# Tuning a helical minibinder against RuvC

RuvC is a bacterial endonuclease that resolves Holliday junctions during DNA recombination. The site studied here was a largely hydrophobic, helical face, with an aromatic loop at one end and a polar helix tip at the other. A 78-residue minibinder lay across it, using its second and third helices.

Target sequence: MLILGIDPGTATTGYGLIQIRKNSVSGGLIADERKIFKVIDYGCLVTSNEYSMGERLKKLYHELSELLEKHKPDVLAIEQIFFFSNAKTVMSVGQAKGIAMLVAAQKNIQIYEYTPLQIKLELTNYGRAKKPEVQKRVKQILGISALKKDKTKKFKDGYHFDDAADALAVAVCHSYKNGGLKKIHPHAKIAKKKTEQSRPKERRKDG

Starting binder: GPAEIKRVLDQAYELAKSTDDLNIAAAFFDQGWPFFVRLYLSDKANGASPAILKEEVDIFMEYLLQVTEHFQKKADEQ

The predicted pose of the binder on its target:
Amino acid sequence: MLILGIDPGTATTGYGLIQIRKNSVSGGLIADERKIFKVIDYGCLVTSNEYSMGERLKKLYHELSELLEKHKPDVLAIEQIFFFSNAKTVMSVGQAKGIAMLVAAQKNIQIYEYTPLQIKLELTNYGRAKKPEVQKRVKQILGISALKKDKTKKFKDGYHFDDAADALAVAVCHSYKNGGLKKIHPHAKIAKKKTEQSRPKERRKDG
Amino acid sequence: GPAEIKRVLDQAYELAKSTDDLNIAAAFFDQGWPFFVRLYLSDKANGASPAILKEEVDIFMEYLLQVTEHFQKKADEQ
């Protein structure tokens, strides 16, 4: 299964592409998360404020369309943001989400949305985890430090690793929530007990 | 078809304009995406031509621009 994670940020849109390797381990337990996940690509979709808003939307549309055409992911997973403190945040997040939903519809790609709480719980077993904690956990799960050499080739104008890490976190969250993986890191049993007290999600409700 | 998509997105936009609450306005804009996706996929599954599907995409892109202009005006008023 090939999963594209999207982090709709205020200045950049992060993306992370992971493959779940269907490893059957004896007893249904995953022994090593790094053997399950393969990082295929990650980076940022950056729009310059030198362009008009219409030009920036078209650029984001084309870049995301090319990304989905190149990789043909099975799933697009996006972070859901419920609370906005200012109009600029509504604009940037809403645009990135709207474009992602459009391109996924054109490509017949299933979209899943995850809250910050869901992402934090799945990555760290702590719903109030801070951004650095989530990013550290993503690097551990995916072995990202082994991939740092190739990042500069992806971005001519610089490196936006933090946004890519957040997008990879969404993809990992999807893998455990709906990707058919059982989470088996040291905190998984404690997180599952707390998550089992929550009602099952209804995907149609997100419409 | 394109006319139904435009009507639905115009309604979402008018509802978002009807309020000064930023989060209520954002919720109305967020309603437009699911309706667009549902209608677009239905038209595609029913054999809509590439030209019709392109028109629907153009309508959606214009909706995003309308949303952007609305929130830009609100930001400028503050």
């Amino acid at each position: 299964m090939l999963i594209l994670g999207i982090d709709p940020g205020t200045a950049t849109t992060g993306y992370g592409l992971i493959q779940i390797r269907k490893n059957s381990v004896s007893g249904g337990l995953i022994a090593d998360e790094r053997k399950i996940f393969k990082v295929i690509d990650y980076g940022c979709l950056v729009t310059s404020n030198e362009y008009s808003m219409g030009e920036r939307l078209k650029k984001l549309y084309h870049e995301l369309s090319e990304l989905l055409e190149k990789h043909k992911p099975d799933v697009l997973a996006i972070e859901q943001i419920f609370f906005f403190s200012n109009a600029k945040t509504v604009m940037s997040v809403g645009q990135a989400k709207g474009i992602a939903m459009l391109v996924a519809a054109q490509k017949n790609i299933q979209i899943y949305e995850y809250t910050p709480l869901q992402i934090k719980l799945e990555l760290t077993n702590y719903g109030r985890a801070k951004k650095p904690e989530v990013q550290k956990r993503v690097k551990q799960i995916l072995g990202i430090s082994a991939l740092k050499k190739d990042k500069t080739k992806k971005f001519k104008d610089g490196y936006h690793f933090d946004d890519a890490a957040d997008a990879l976190a969404v993809a990992v969250c999807h893998s455990y929530k709906n990707g058919g993986l059982k989470k088996i890191h040291p905190h998984a049993k404690i997180a599952k007990k707390k998550t089992e007290q929550s009602r099952p999600k209804e995907r149609r409700k997100d419409g | 078809g394109p006319a139904e998509i435009k009507r639905v997105l115009d309604q979402a936009y008018e509802l978002a304009k009807s309020t000064d609450d930023l989060n209520i306005a954002a919720a109305f804009f967020d309603q437009g995406w699911p309706f667009f996706v549902r209608l677009y996929l239905s038209d595609k599954a029913n054999g809509a031509s590439p030209a019709i599907l392109k028109e629907e995409v153009d309508i959606f892109m214009e909706y995003l621009l309308q949303v952007t202009e609305h929130f830009q005006k609100k930001a400028d008023e503050q």

All structures and binding outcomes here came from computation, and none was measured. Each trial was made on the parent sequence, meaning the best design up to that point, and compared with it.

## Helix 2 along the target face

The first trial swapped binder Trp33 to Arg, which was predicted to strengthen binding. The tryptophan had rested against target Gly94, Lys97, Gly98 and Met101. Arginine kept most of that packing and donated a hydrogen bond to the Gly94 backbone, despite bringing its positive charge near Lys97. A slimmer side chain with a polar tip may have fitted this shallow surface better than the broad indole. Arg33 entered the parent sequence.

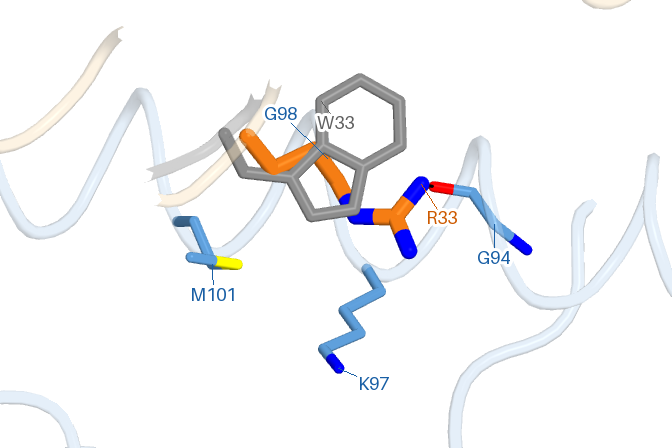
Trp33 to Arg, with the old side chain in gray, the new one in orange, and target Gly94, Lys97, Gly98 and Met101 in blue. Dashes in these pictures mark polar contacts in a single prediction; the text goes by what most predictions agree on, which may be fewer bonds.

With binder Leu22 changed to Glu, predicted binding was sharply reduced. Leucine had nestled among target Phe84, Asn86, Ala87 and Val90. The variant could not be placed reliably on the target, so its contacts were unknown, but a carboxylate would plausibly be costly in such a greasy corner. Leu22 stayed.

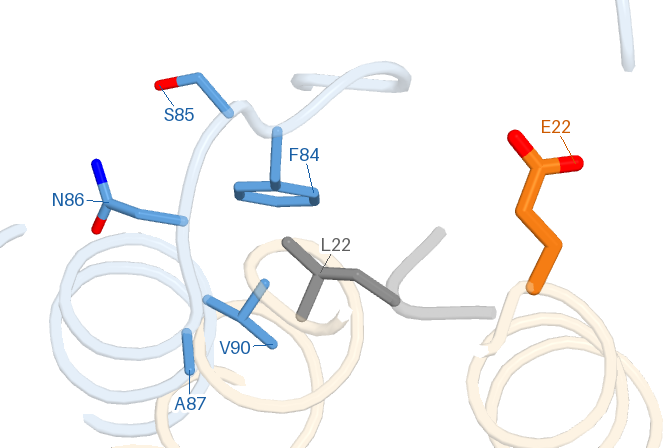
Leu22 to Glu, with the variant laid onto the earlier pose beside target Phe84, Asn86, Ala87 and Val90.

Swapping binder Tyr40 to Gln was expected to hurt binding badly. The ring had lain against target Ala105 and Gln106, whereas glutamine found no lasting contact. The binder shifted: its Leu22 left target Phe84, Asn86 and Val90, its Phe29 met Met91 and Gln95, and its Arg33 paired with Glu113. The ring may therefore have helped hold the whole helix in register, and it was retained.

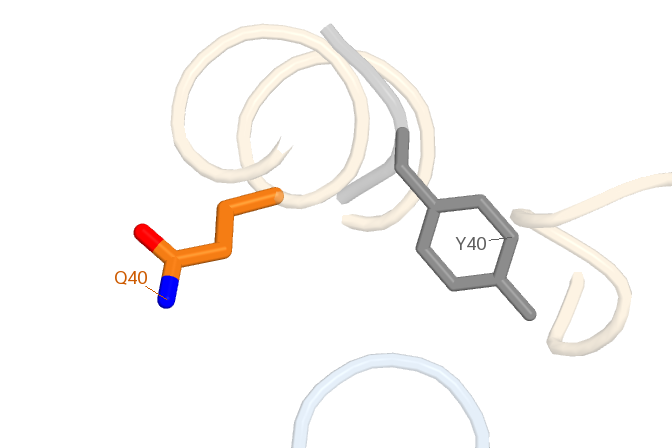
Tyr40 to Gln, with the old binder laid onto the new pose and no target residue near enough to draw.

Binder Ala26 to Phe was predicted to weaken binding greatly. Alanine had sat against target Phe84 and Val90, and the ring reached Ile81, Val90, Met91 and Gly94 instead. Meanwhile binder Leu22 lost Phe84 and Val90, and binder Thr68 lost Met91. The rigid ring probably wedged its neighbors away from the surface, so the extra hydrophobic area came at a price. The swap was dropped.

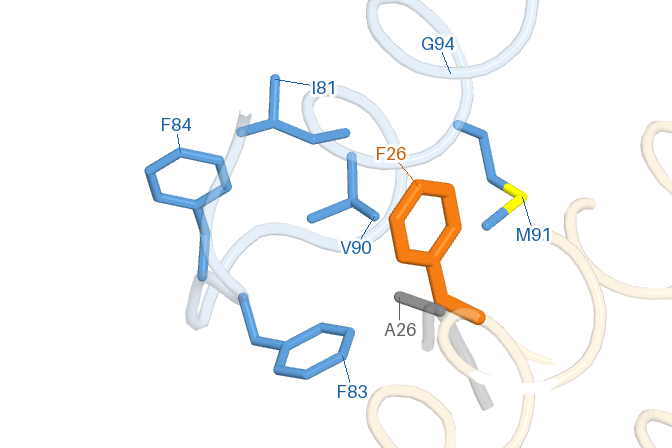
Ala26 to Phe, shown with target Ile81, Phe84, Val90, Met91 and Gly94.

## The tip of the target helix

Predicted binding fell steeply when binder Tyr40 was swapped to Arg. Arginine hydrogen-bonded to the backbone of target Ala105 and touched Asn108, but gave up the tyrosine's packing on Gln106. Other contacts rearranged: binder Phe29 and Val57 gained some, while binder Asn23, Ala26 and Val37 lost packing on target Phe83, Val90 and Ala105, respectively. A new hydrogen bond apparently could not replace a flat aromatic face, and Tyr40 remained.

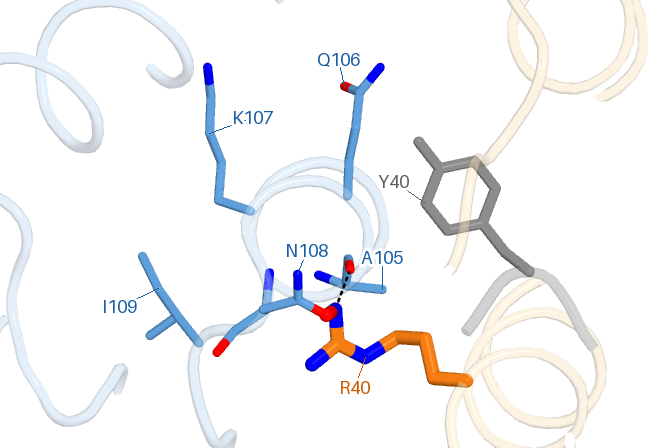
Tyr40 to Arg near target Ala105, Gln106 and Asn108, with the old binder laid onto the new pose.

The next trial, binder Lys44 to Tyr, was expected to hurt binding severely. Lysine had hydrogen-bonded to the backbone of target Gln106 and to Asn108, while tyrosine made no consistent contact. The C-terminal end of a helix exposes carbonyl oxygens and favors a nearby positive charge, which may explain why a long, flexible amine suited this spot. The parent sequence kept its lysine.

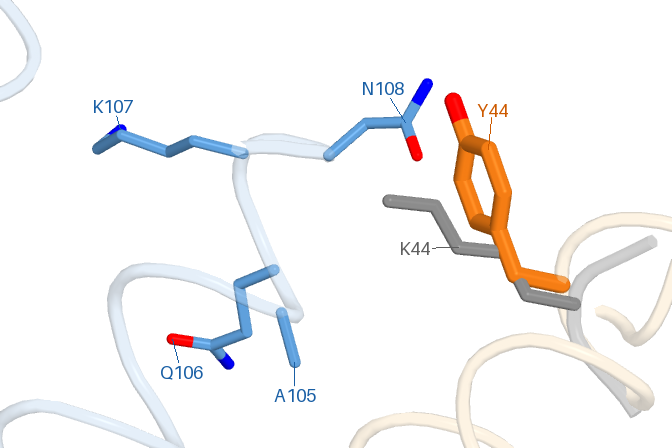
Lys44 to Tyr beside target Ala105, Gln106, Lys107 and Asn108.

## The middle of the interface and its edges

Binder Thr68 to Ser improved predicted binding. Threonine had touched target Met53, Met91 and Gln95, and hydrogen-bonded to Gln95. Serine kept all of this except the Met53 contact, so the contacts alone did not explain the gain. Removing the branching methyl may have eased the fit of helix 3. Ser68 was carried forward.

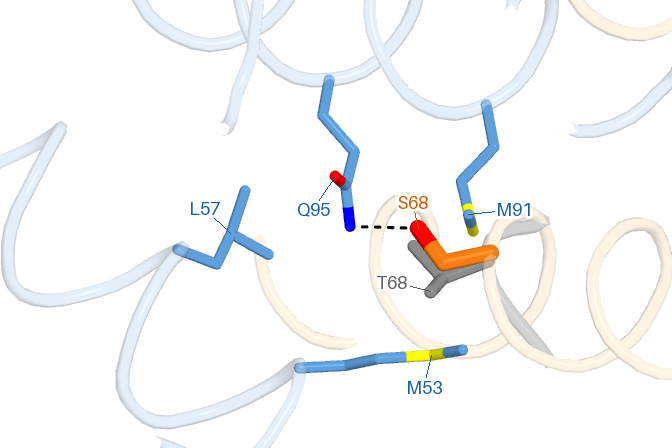
Thr68 to Ser among target Met53, Leu57, Met91 and Gln95.

Two binder swaps came together, Pro34 to Lys and Val67 to Ala, and the pair was predicted to strengthen binding. Proline had only grazed target Met101, whereas lysine formed a salt bridge with Glu113, though it also lay near the positive Lys97. Binder Arg33 stopped packing against Lys97, and position 67 had no regular target contact before or after. The salt bridge, the removal of a proline from a helix, or alanine's strong helix preference could each have contributed, and this trial could not separate them. Both swaps joined the parent sequence.

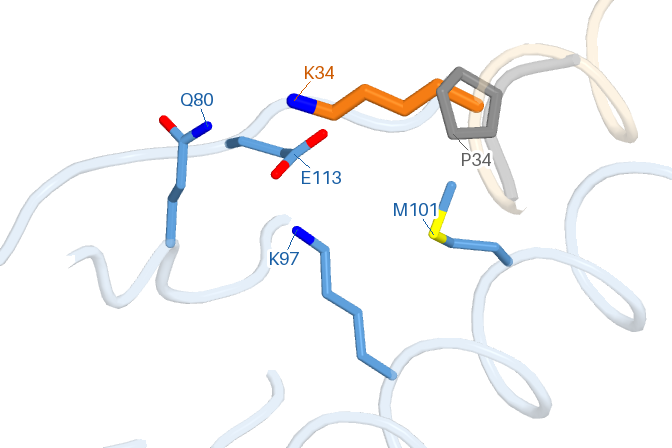
Pro34 to Lys, shown with target Gln80, Lys97, Met101 and Glu113.

Predicted binding was essentially unchanged by binder Ser68 to Asn. In this parent sequence serine touched target Met91. Asparagine leaned on Met53 instead, and binder Gln72 took up contact with Met91. The position seemed to accept either small polar residue, neither of which has threonine's branch next to the backbone. Serine stayed.

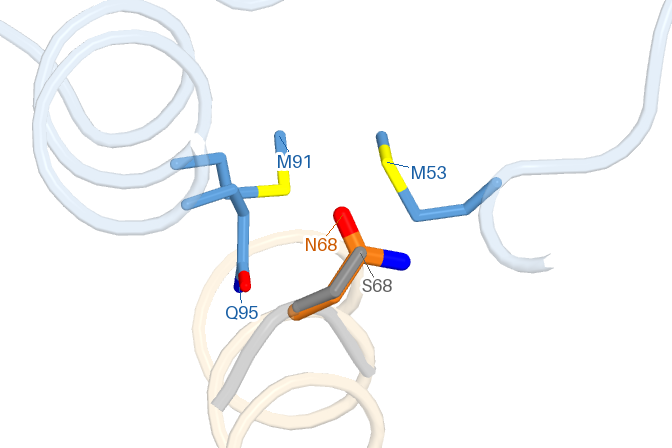
Ser68 to Asn near target Met53, Met91 and Gln95.

Swapping binder Lys74 to Trp was expected neither to help nor to hurt. Lysine had just brushed target Ala87, and tryptophan settled against it more fully. Covering a small residue at the rim probably buried too little to matter, and the swap was not adopted.

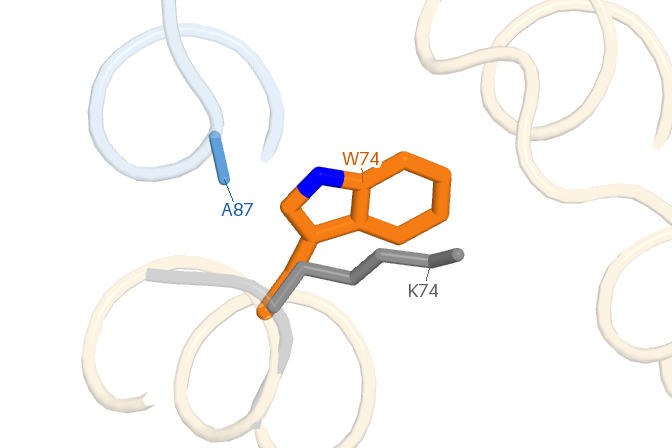
Lys74 to Trp next to target Ala87.

When binder Lys34 was changed to Asn, predicted binding held about level. The salt bridge to target Glu113 disappeared, as did the like-charge approach to Lys97, and asparagine made only glancing contact with Met101. Those electrostatic effects may have canceled. The earlier double swap thus seemed to owe its gain less to the salt bridge than to losing the proline, to Ala67, or to both. Lys34 was kept.

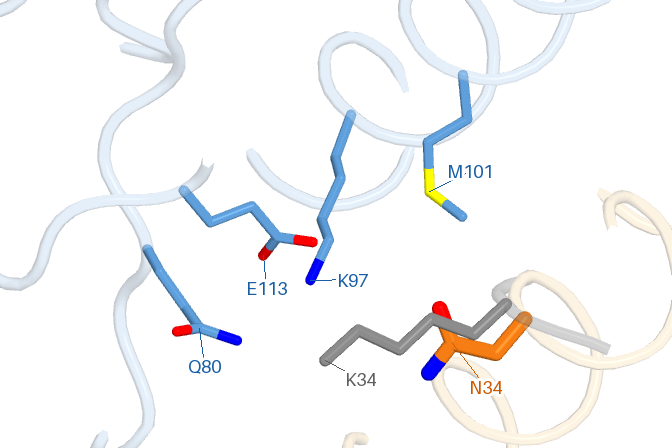
Lys34 to Asn with target Gln80, Lys97, Met101 and Glu113.

## Around target Met101, Leu102 and Ala105

Binder Tyr40 to Thr was predicted to weaken binding. Where the ring had covered target Ala105 and Gln106, threonine scarcely reached Ala105, and binder Lys44 lost a hydrogen bond to the Ala105 backbone. As with glutamine and arginine, the missing aromatic surface was the likely cause, and the ring may also have helped position the lysine. Tyr40 stayed.

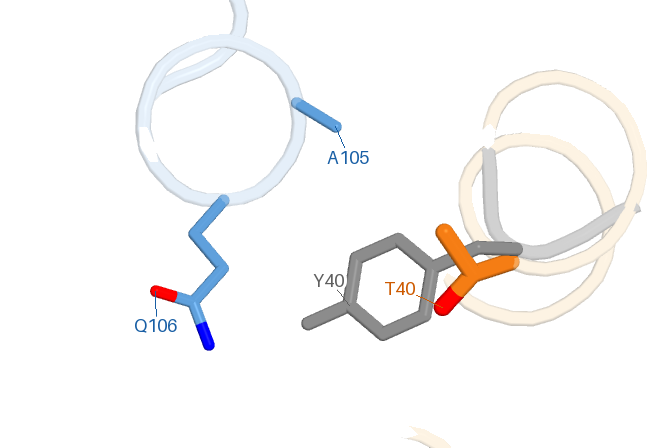
Tyr40 to Thr opposite target Ala105 and Gln106.

Binder Arg33 to Tyr left predicted binding much as it was. In this parent sequence arginine lay on target Met101, close to the like charge of Lys97. Tyrosine packed against Gly94, Gly98 and Met101 and hydrogen-bonded to the Gly94 backbone, while binder Val37 gained contact with Ala105. Positive charge thus appeared dispensable here, since both residues offered a polar tip on a side chain narrower than tryptophan. Arg33 remained.

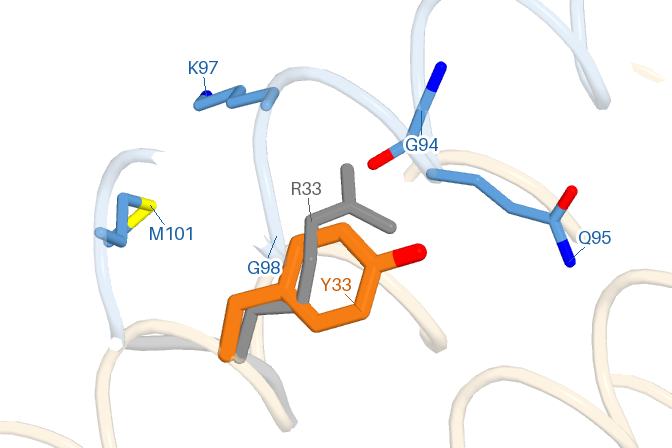
Arg33 to Tyr against target Gly94, Lys97, Gly98 and Met101.

A large drop in predicted binding followed the swap of binder Met61 to Thr. Methionine had reached target Leu57 and Ile99, whereas threonine held no stable contact, and binder Leu65 also lost Met53. The short, polar side chain probably left a gap in the hydrophobic center of the interface. Methionine was retained.

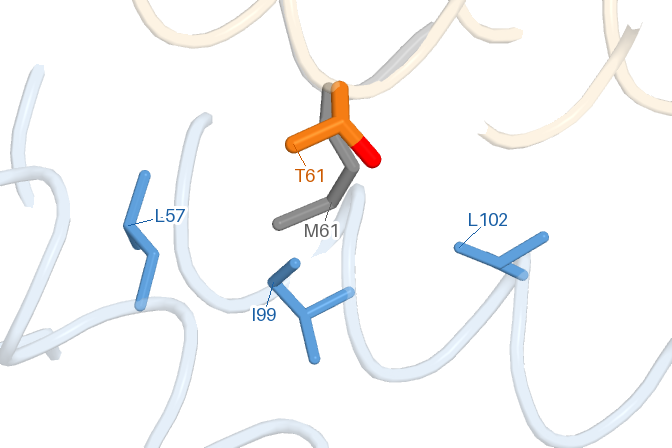
Met61 to Thr facing target Leu57, Ile99 and Leu102.

## The two ends of helix 2

Binder Lys44 to Gln was expected to hurt binding a great deal. Lysine had hydrogen-bonded to target Asn108 and to the backbones of Ala105 and Gln106, and glutamine kept only the Gln106 bond. Binder Phe29, Arg33 and Leu64 picked up contacts, but at the far end binder Leu22 lost target Phe84, Asn86 and Val90. Together with the tyrosine result, this suggested that a neutral hydrogen-bond donor could not stand in for the charged amine. Lys44 stayed.

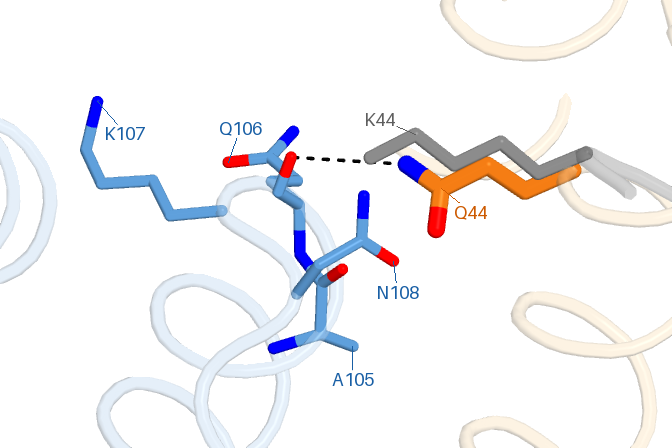
Lys44 to Gln beside target Ala105, Gln106, Lys107 and Asn108.

Swapping binder Ala26 to Glu made no appreciable difference to predicted binding. Like alanine, glutamate packed against target Phe84 and Val90. Binder Leu22 lost Phe84, while binder Met61 gained Leu102. Unlike a phenyl ring, the flexible side chain could presumably lay its methylenes on the target and turn its tip toward solvent. The parent sequence kept Ala26.

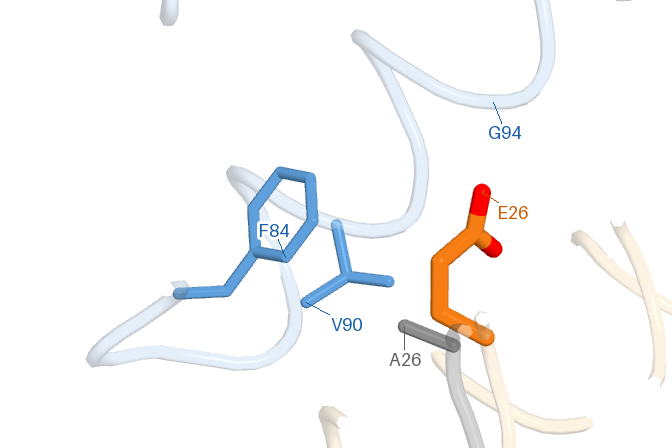
Ala26 to Glu with target Phe84, Val90 and Gly94.

## The resulting interface

The best design carried Trp33 to Arg, Pro34 to Lys, Val67 to Ala and Thr68 to Ser. It was predicted to bind far better than the starting binder, with a confidently modelled interface.

Best binder: GPAEIKRVLDQAYELAKSTDDLNIAAAFFDQGRKFFVRLYLSDKANGASPAILKEEVDIFMEYLLQASEHFQKKADEQ

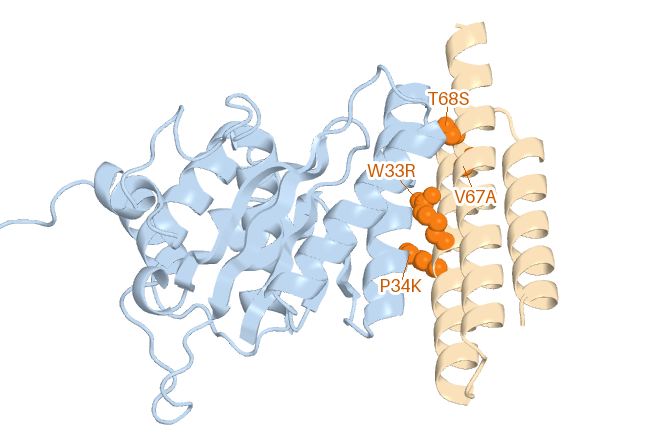
The whole final complex, with the target in pale blue, the binder in pale orange and the side chains that differ from the start as orange spheres.

## What RuvC wanted from a binder

The predictions favored a hydrophobic center with an anchor at each end. In the center, binder position 61 called for a long nonpolar side chain such as methionine, reaching target Leu57 and Ile99. Binder Phe36, Phe60, Leu64 and Phe71 extended the hydrophobic contact, and Asp30 paired with target Lys97, though none of these was varied. At one end, binder Leu22 filled the corner by target Phe84 and Val90. At the other, the predictions favored tyrosine at binder position 40, lying on target Ala105 and Gln106, and lysine at 44, capping the target helix.

Other binder positions allowed more choice: alanine or glutamate at 26, arginine or tyrosine at 33, lysine or asparagine at 34, and serine or asparagine at 68. Ala67 was favored only as part of a pair, and extra bulk at 74 brought no predicted gain.

The predictions argued against an acid at 22, a bulky ring at 26, losing the ring at 40, a neutral residue at 44 and a short polar one at 61. Against this target, a new contact was expected to be worth little if it displaced the anchors.